# Designing a nanobody against a Streptococcus YCII-related domain-containing protein

The target, a YCII-related domain-containing protein from Streptococcus: MLYLYLMTNKNELTEQLIKDNVEHLKQLDAENKLVLCGSLHDYPGDMVVFNEDCYDQAILIAESDPFIHSGCKTHELRCLEVANQDNHYLL

The starting nanobody, numbered sequentially along the chain: QVQLQESGGGLVQAGGSLRLSCAASGNIYSIYYAGWYRQAPGKERELVAGILSNGLTYYADSVKGRFTISRDNAKNTVYLQMNSLKPEDTAVYYCAVVAATKENPSAVRPYWGQGTQVTVSS

A model of the two together, with the target as the first chain:
């Protein structure tokens, strides 16, 4: 299933936290679970979109993110249903 | 495959202390995150405390100053020291980790324990 966490900026980041977050994302990417991630242009925060089997697995991924764990960003975890031709959302 | 075994739960009087342990097995390469979660009857599971591999800790507001998370990397064990326990701390406590095994050090995956009951009497 596809999950996302939207992060909102709260406190300043250190260079070490940024490095730690990059390693978190690389680990997720190495498992072919990372779909996309990036900073939002018009919102003070970031989004990470990834695959996991269920909410219980997804919440551990989100809460292990150094940005979330440190409290430097708040987060909201959501399950996403992809709209495509096969599920008739794009009729 | 990583397996988690919690221990140290039980019945304790309000104001008392307990120490939970979570032993991780399965040829561990590294534990990148460990967390203690709890679920009281009729409530959603909540994160109580977490620790990253660099030692950075998180605590829920309801337990700050009373609970301490720690880890012993040599034993692949995570601890939760719970002091000044209150009846509202009564719950099943679950250990969880995000970890990799030596067979595949790049395969970082989440794992849950089966839980241990903590009951705080008034």
């Amino acid at each position: 299933m596809l999950y996302l966490y939207l992060m909102t900026n709260k406190n300043e980041l250190t260079e070490q936290l940024i490095k730690d977050n990059v390693e978190h994302l690389k680990q997720l990417d190495a498992e072919n679970k990372l779909v996309l991630c990036g900073s939002l242009h018009d919102y003070p925060g970031d989004m990470v979109v990834f695959n996991e089997d269920c909410y219980d697995q997804a919440i551990l991924i989100a809460e292990s993110d150094p940005f979330i764990h440190s409290g430097c960003k708040t987060h909201e975890l959501r399950c996403l249903e992809v709209a495509n031709q096969d599920n008739h959302y794009l009729l | 495959q990583v397996q988690l075994q919690e221990s140290g739960g039980g019945l304790v009087q309000a104001g008392g202390s307990l120490r939970l342990s979570c032993a991780a097995s399965g040829n561990i390469y590294s534990i990148y995150y460990a967390g203690w979660y709890r679920q009281a009857p009729g409530k959603e599971r909540e994160l109580v405390a977490g620790i990253l591999s660099n030692g950075l800790t998180y605590y829920a507001d309801s337990v700050k100053g009373r609970f301490t998370i720690s880890r012993d990397n040599a034993k692949n064990t995570v601890y939760l020291q719970m002091n000044s326990l209150k009846p509202e701390d009564t719950a099943v406590y679950y250990c969880a980790v995000v970890a990799a095994t030596k067979e595949n050090p790049s395969a970082v995956r989440p794992y849950w324990g089966q839980g241990t009951q903590v009951t705080v009497s008034s």

All structures and binding effects here are computed estimates that only experiments could confirm.

## 1. Gly50→Asp

The reference, meaning the best design so far, is initially the starting nanobody. Its Gly50, in the CDR2 loop, grazes the target's His69. How would binding shift with Gly50→Asp?

Prediction: It would likely weaken sharply.

Asp50 hydrogen-bonds to His69 but brings negative charge close to the target's Glu63. The binder's Tyr37 and Leu47 both lose Glu63, though Tyr37 picks up Ile59. Repulsion and crowding probably outweigh the gains.

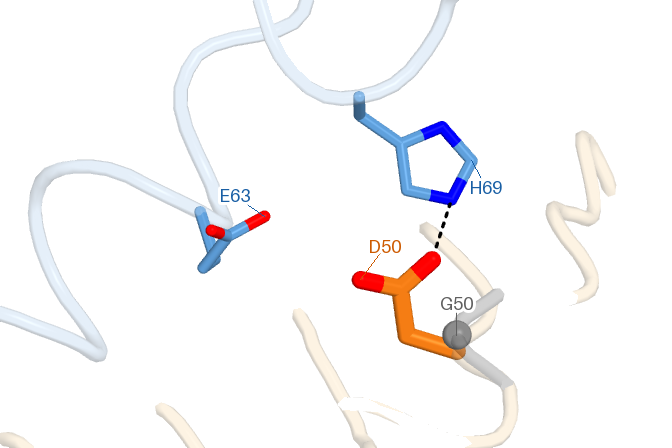
Gly50→Asp by Glu63 and His69, with the old side chain gray, the new one orange and target residues blue. The close-ups each come from a single predicted structure, whose polar contacts are dashed; the discussion ignores those that don't recur across predictions.

## 2. Tyr111→Thr

Tyr111, in CDR3, only brushes the target's Leu60. With Tyr111→Thr, does the binder hold on any differently?

Prediction: Not really; about the same as before.

Thr111 lightly touches the target's Gln57 and Leu60, suggesting that the ring is dispensable. The reference keeps tyrosine.

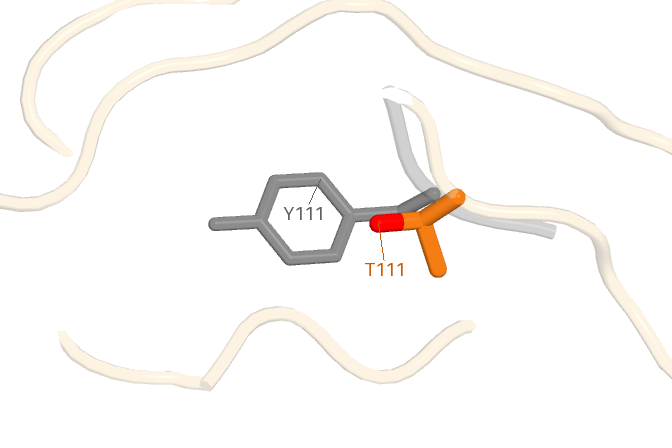
Tyr111→Thr, with no target residue close enough to draw.

## 3. Tyr33→Pro

Tyr33, in CDR1, rests against the target's helical Glu63 and Ser64. Suppose Tyr33→Pro were present: would this be a poorer binder?

Prediction: Yes, a far poorer one.

No reliable bound structure emerges. Proline removes the broad aromatic face and constrains the backbone, either of which could matter.

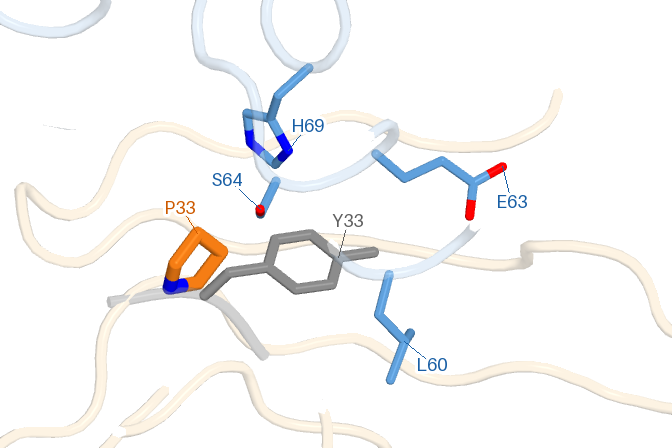
Tyr33→Pro laid onto the reference pose, near Leu60, Glu63, Ser64 and His69.

## 4. Tyr33→Thr

What does Tyr33→Thr do to the same contact with the target's Glu63 and Ser64?

Prediction: Greatly reduced binding.

The pose is again uncertain. Threonine offers a hydroxyl without proline's backbone constraint, so the missing ring is the likelier common cause.

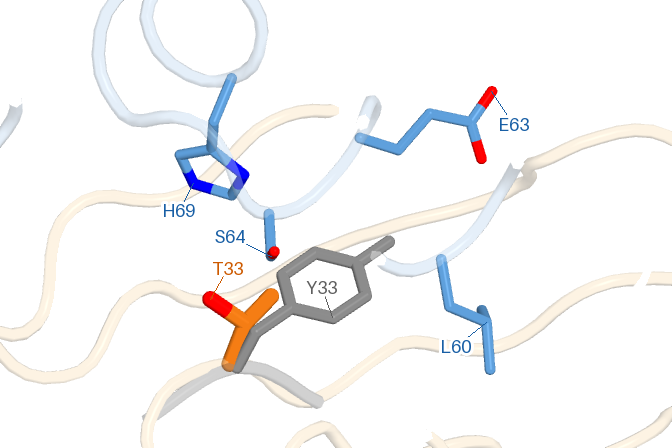
Tyr33→Thr laid onto the reference pose, near Leu60, Glu63, Ser64 and His69.

## 5. Gly50→Gln

Gly50 makes only slight contact with the target's His69. How would binding respond to Gly50→Gln?

Prediction: It would probably weaken a great deal.

The variant has no dependable placement on the target. Glutamine is neutral, so charge cannot explain both results here; there may simply be too little room.

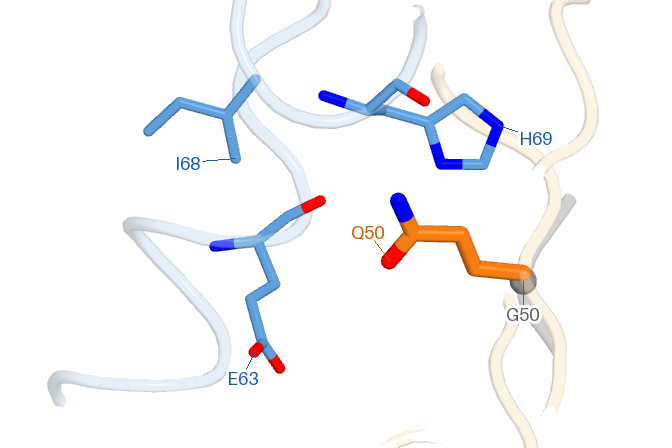
Gly50→Gln laid onto the reference pose, near Glu63, Ile68 and His69.

## 6. Val108→Ile

Val108, in CDR3, leans on the target's helical Gln27. If we swap in Val108→Ile, does the grip change?

Prediction: Yes, it holds on better.

Ile108 keeps that contact, while the binder's Tyr32 gains packing against the target's His24 and Ser64 and a hydrogen bond to Ser64's backbone. The extra carbon may fill space and help seat Tyr32. This variant becomes the reference.

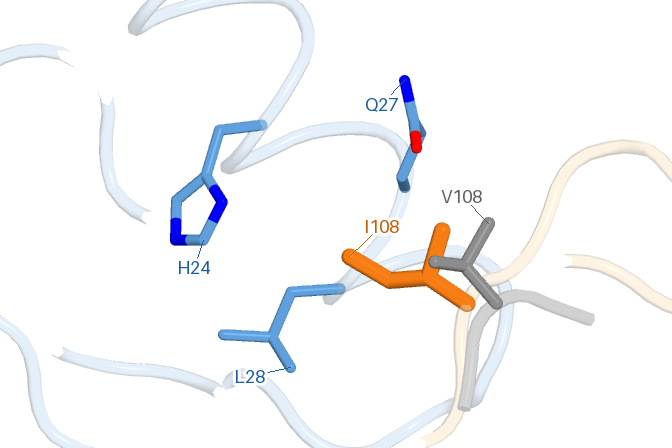
Val108→Ile beside His24, Gln27 and Leu28.

## 7. Pro110→Ala

Pro110, in CDR3, nestles among the target's Glu52, Gln57, Leu60 and Ile61, and its backbone hydrogen-bonds to Gln57. Would Pro110→Ala make a poorer binder?

Prediction: Yes, much poorer.

Ala110 reaches only Gln57 and Leu60, the hydrogen bond disappears, and the binder's Tyr32 loses its recent gains. Proline's ring probably both fills this site and braces the loop.

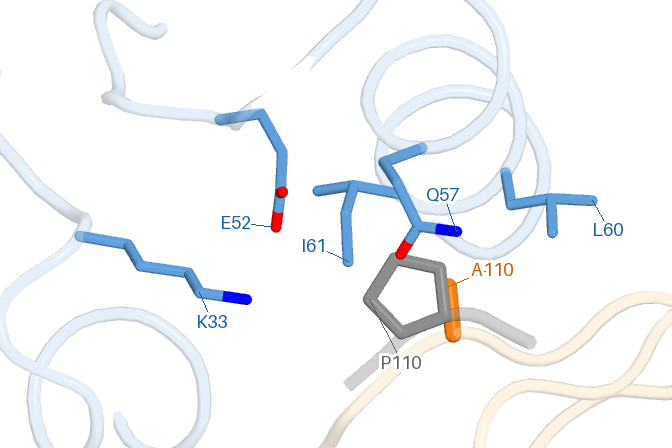
Pro110→Ala near Lys33, Glu52, Gln57, Leu60 and Ile61.

## 8. Pro110→Gln

What is the consequence of Pro110→Gln in that snug site against the target's Gln57, Leu60 and Ile61?

Prediction: Severely reduced binding.

No convincing complex is found. A longer, polar side chain is apparently no substitute for the compact, rigid ring.

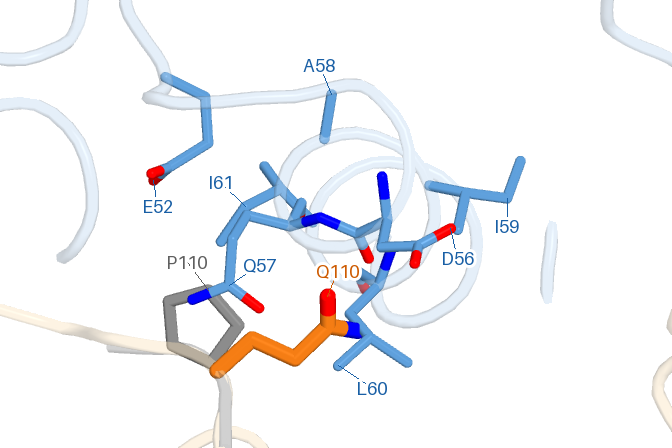
Pro110→Gln laid onto the reference pose, near Glu52, Gln57, Leu60 and Ile61.

## 9. Ile51→Leu

Ile51, in CDR2, skims the target's His69. How would Ile51→Leu shift binding?

Prediction: It would probably not shift.

Leu51 is similarly hydrophobic and just as peripheral. The binder's Leu56 stops packing against the target's His69 and Ser70, apparently at little cost. Isoleucine stays.

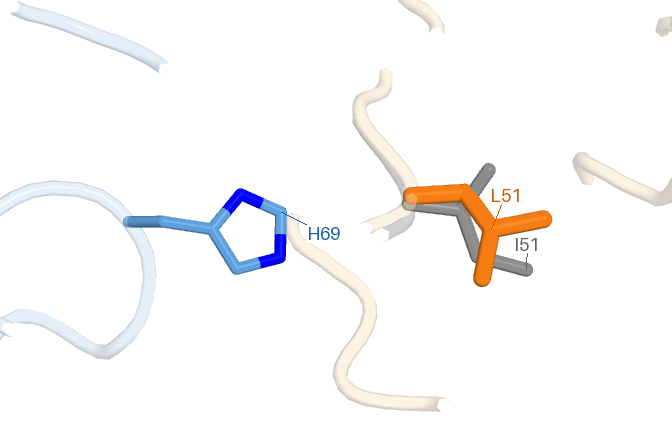
Ile51→Leu near His69.

## 10. Ala96→Asn

Ala96, at the base of CDR3, sits against the target's Leu60. Does the binder hold on differently with Ala96→Asn?

Prediction: Yes, it loses much of its hold.

The binding position becomes unclear. A larger, polar amide probably fits badly where a methyl group meets leucine.

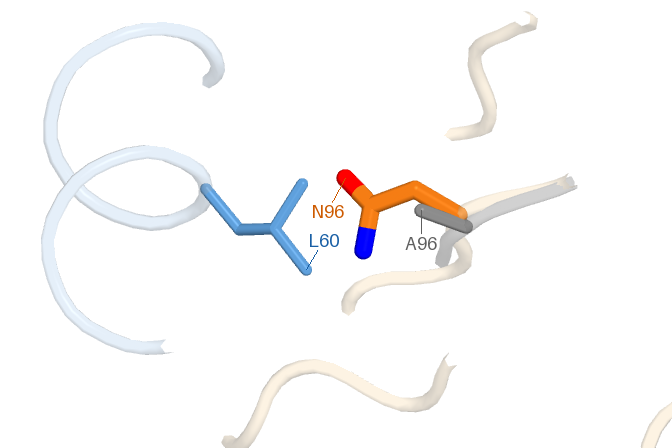
Ala96→Asn laid onto the reference pose, beside Leu60.

## 11. Leu56→Ser

Leu56, in CDR2, lies against the target's His69 and Ser70 and hydrogen-bonds to His69 through the backbone. Would Leu56→Ser leave a poorer binder?

Prediction: No, about as good as before.

Ser56 keeps the backbone bond and trades the packing for another hydrogen bond to His69. Either arrangement seems adequate, and the reference retains leucine.

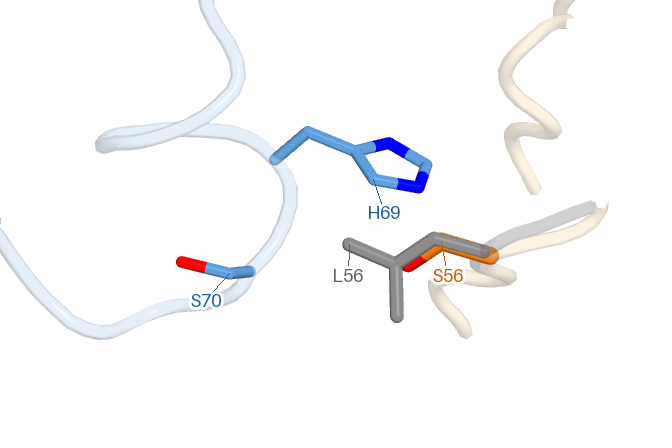
Leu56→Ser beside His69 and Ser70.

## 12. Tyr111→Ser

Tyr111 is only in glancing contact with the target's Leu60. What does Tyr111→Ser mean for binding?

Prediction: Reduced binding.

Ser111 grazes the target's Gln57 and Leu60, as threonine does, so its own contacts don't explain the drop. The binder's Ile108 gains a backbone hydrogen bond to the target's Glu31, but Tyr32 loses His24 and Ser64. Serine may let CDR3 settle differently.

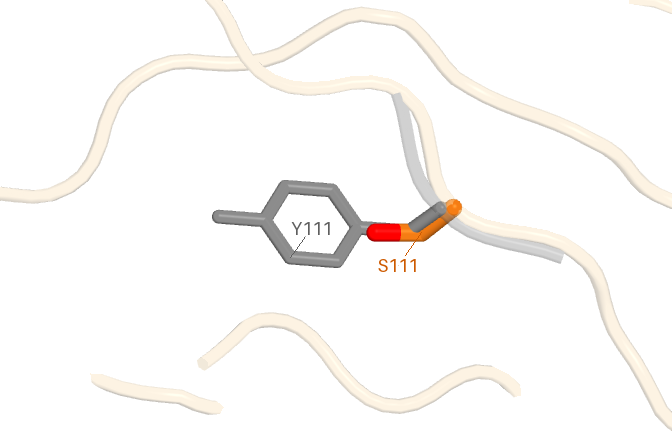
Tyr111→Ser, with no target residue close enough to draw.

## 13. Val98→Lys

Val98, in CDR3, presses against the target's Leu60 and Ser64. How would binding change with Val98→Lys?

Prediction: It would likely become far weaker.

No trustworthy pose results. Lysine probably forces a long, charged side chain into a close, largely nonpolar contact.

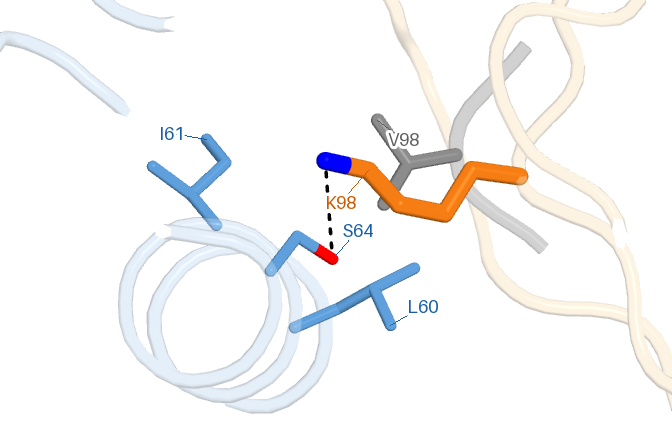
Val98→Lys near Leu60, Ile61 and Ser64.

## 14. Tyr33→Leu

Tyr33 covers the target's Glu63 and Ser64. If we swap in Tyr33→Leu, is the hold any different?

Prediction: Yes, it is much weaker.

As with proline and threonine, the complex cannot be modelled with confidence. Hydrophobic bulk alone seems insufficient, pointing to tyrosine's reach and flat shape.

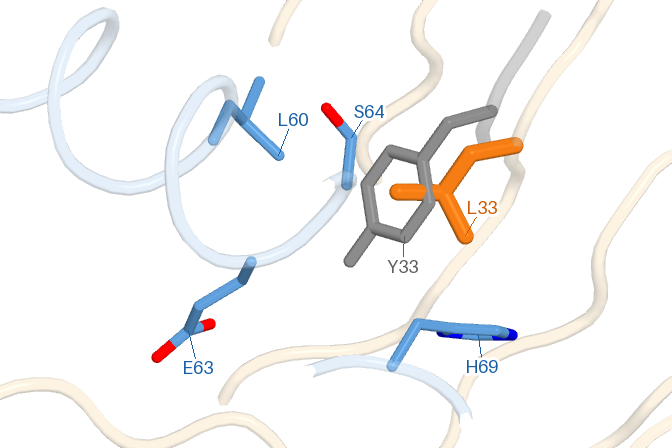
Tyr33→Leu laid onto the reference pose, near Leu60, Glu63, Ser64 and His69.

## 15. Ala107→Gly

Ala107, in CDR3, abuts the target's Ala30 and Glu31. Suppose Ala107→Gly were present: would the binder be poorer?

Prediction: No, it would be better.

Gly107 only skims the target's Gln27, Ala30 and Glu31, while the binder's Asn104 gains a hydrogen bond to Ala30's backbone. Losing the methyl may let the loop settle against this helix. This variant, which also carries Ile108, becomes the reference.

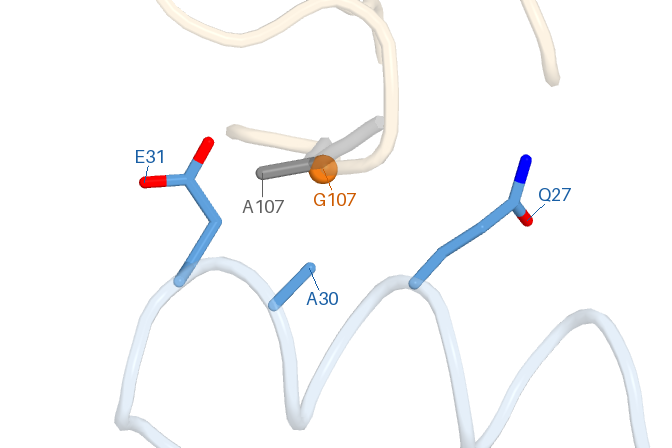
Ala107→Gly beside Gln27, Ala30 and Glu31.

## 16. Gly107→Ile

Gly107 lies lightly against the target's Gln27, Ala30 and Glu31. What follows from Gly107→Ile?

Prediction: Sharply reduced binding.

Ile107 packs against Ala30 and Glu31, but the binder's Asn104 loses its bond to Ala30. Tyr32 also loses a hydrogen bond to the target's His24 and its packing against Gln27. Bulk here probably props the loop away, consistent with glycine outperforming alanine.

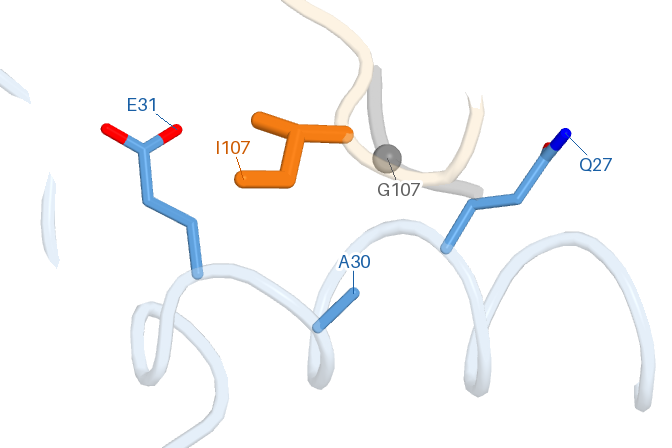
Gly107→Ile beside Gln27, Ala30 and Glu31.

## 17. Ser30→Arg

Ser30, in CDR1, has no lasting contact with the target. How would Ser30→Arg affect binding?

Prediction: It would probably stay about the same.

Arg30 finds no steady partner either. The binder's Tyr32 gains a hydrogen bond to the target's Gln27 while losing His24 and its bond to Ser64, suggesting that it has more than one workable arrangement. Serine stays.

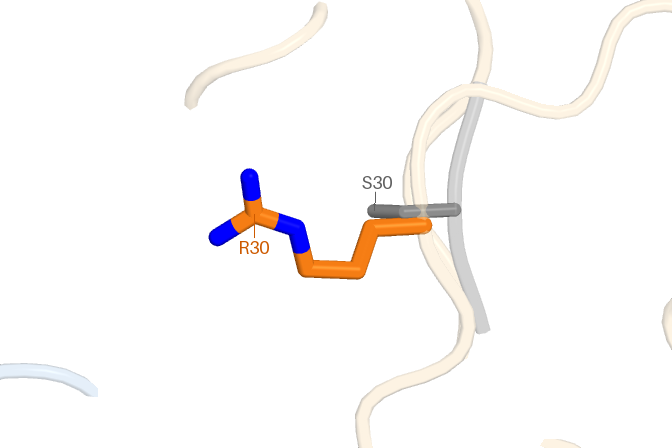
Ser30→Arg, with no target residue close enough to draw.

## 18. Asn104→Thr

Asn104, in CDR3, hydrogen-bonds to the target's Glu31 and the backbone of Ala30. Does Asn104→Thr alter the hold?

Prediction: Not appreciably.

Thr104 packs against Glu31 and makes neither bond. Those bonds therefore seem replaceable, and may not be the main reason Gly107 helps. The reference keeps asparagine.

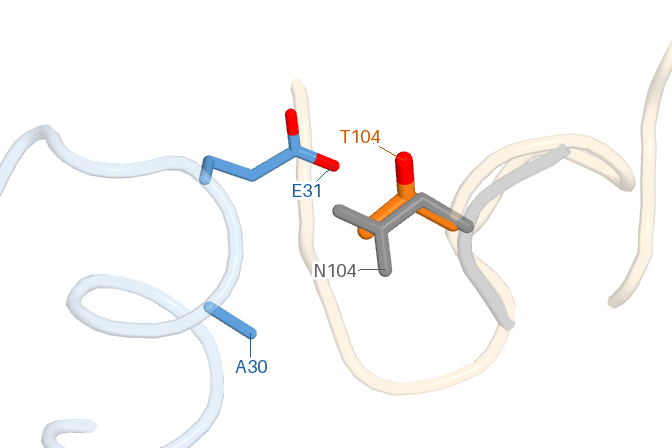
Asn104→Thr beside Ala30 and Glu31.

## 19. Tyr111→Phe

Tyr111 sits at the fringe of the target's Leu60. Would Tyr111→Phe make a poorer binder?

Prediction: No, about equally good.

Phe111 keeps the same faint contact, so the hydroxyl appears unimportant. The reference is unchanged.

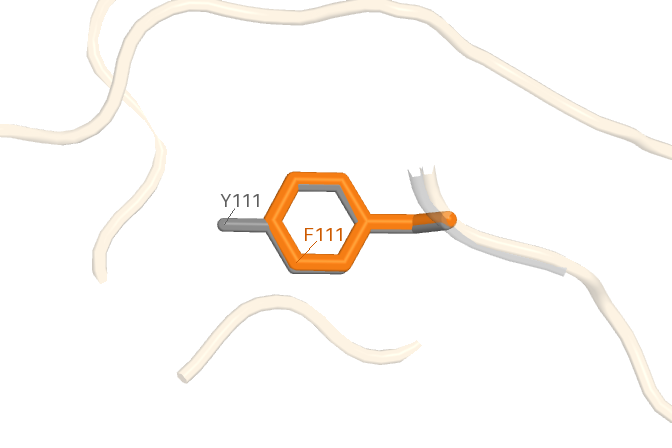
Tyr111→Phe, with no target residue close enough to draw.

## What this target wants

The best design carries Val108→Ile and Ala107→Gly, and is predicted to bind far better than the starting nanobody.

Its sequence: QVQLQESGGGLVQAGGSLRLSCAASGNIYSIYYAGWYRQAPGKERELVAGILSNGLTYYADSVKGRFTISRDNAKNTVYLQMNSLKPEDTAVYYCAVVAATKENPSGIRPYWGQGTQVTVSS

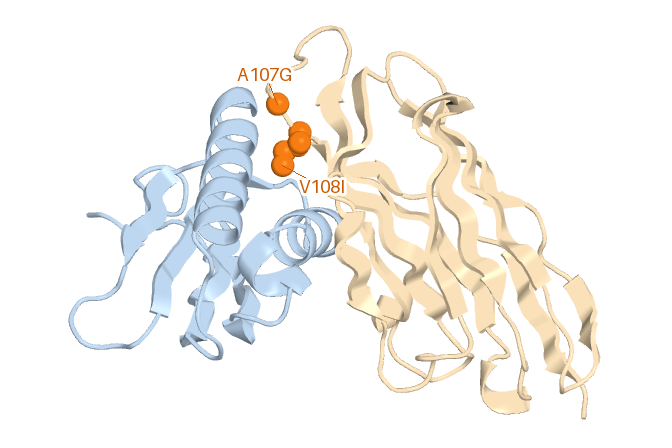
The final complex, with the target pale blue, the binder pale orange and the changed side chains as orange spheres.

The predictions favor close packing on the target helix running from Asp56 to Ser64. On the binder, that means tyrosine at 33, small nonpolar Ala96 and Val98 against Leu60, and proline at 110. Against the helix bearing Gln27, Ala30 and Glu31, they favor glycine at 107 and isoleucine at 108, with the binder's Tyr32 spanning the two helices.

Other modelled contacts are never varied, so their importance is untested. The binder's Arg45 and Arg109 form salt bridges with the target's Asp56 and Glu31, respectively, while its Tyr37 hydrogen-bonds to Glu63, Asn54 to Asp20, and Trp112 to Asp56 and Gln57.

Binder positions 30, 51, 56 and 104 tolerate the changes tried, and 111 accepts threonine or phenylalanine, though serine costs predicted binding. The predictions argue against replacing Gly50, especially with negative charge near the target's Glu63, against larger polar or charged side chains facing Leu60, against bulk at 107, and against giving up the rings of Tyr33 and Pro110.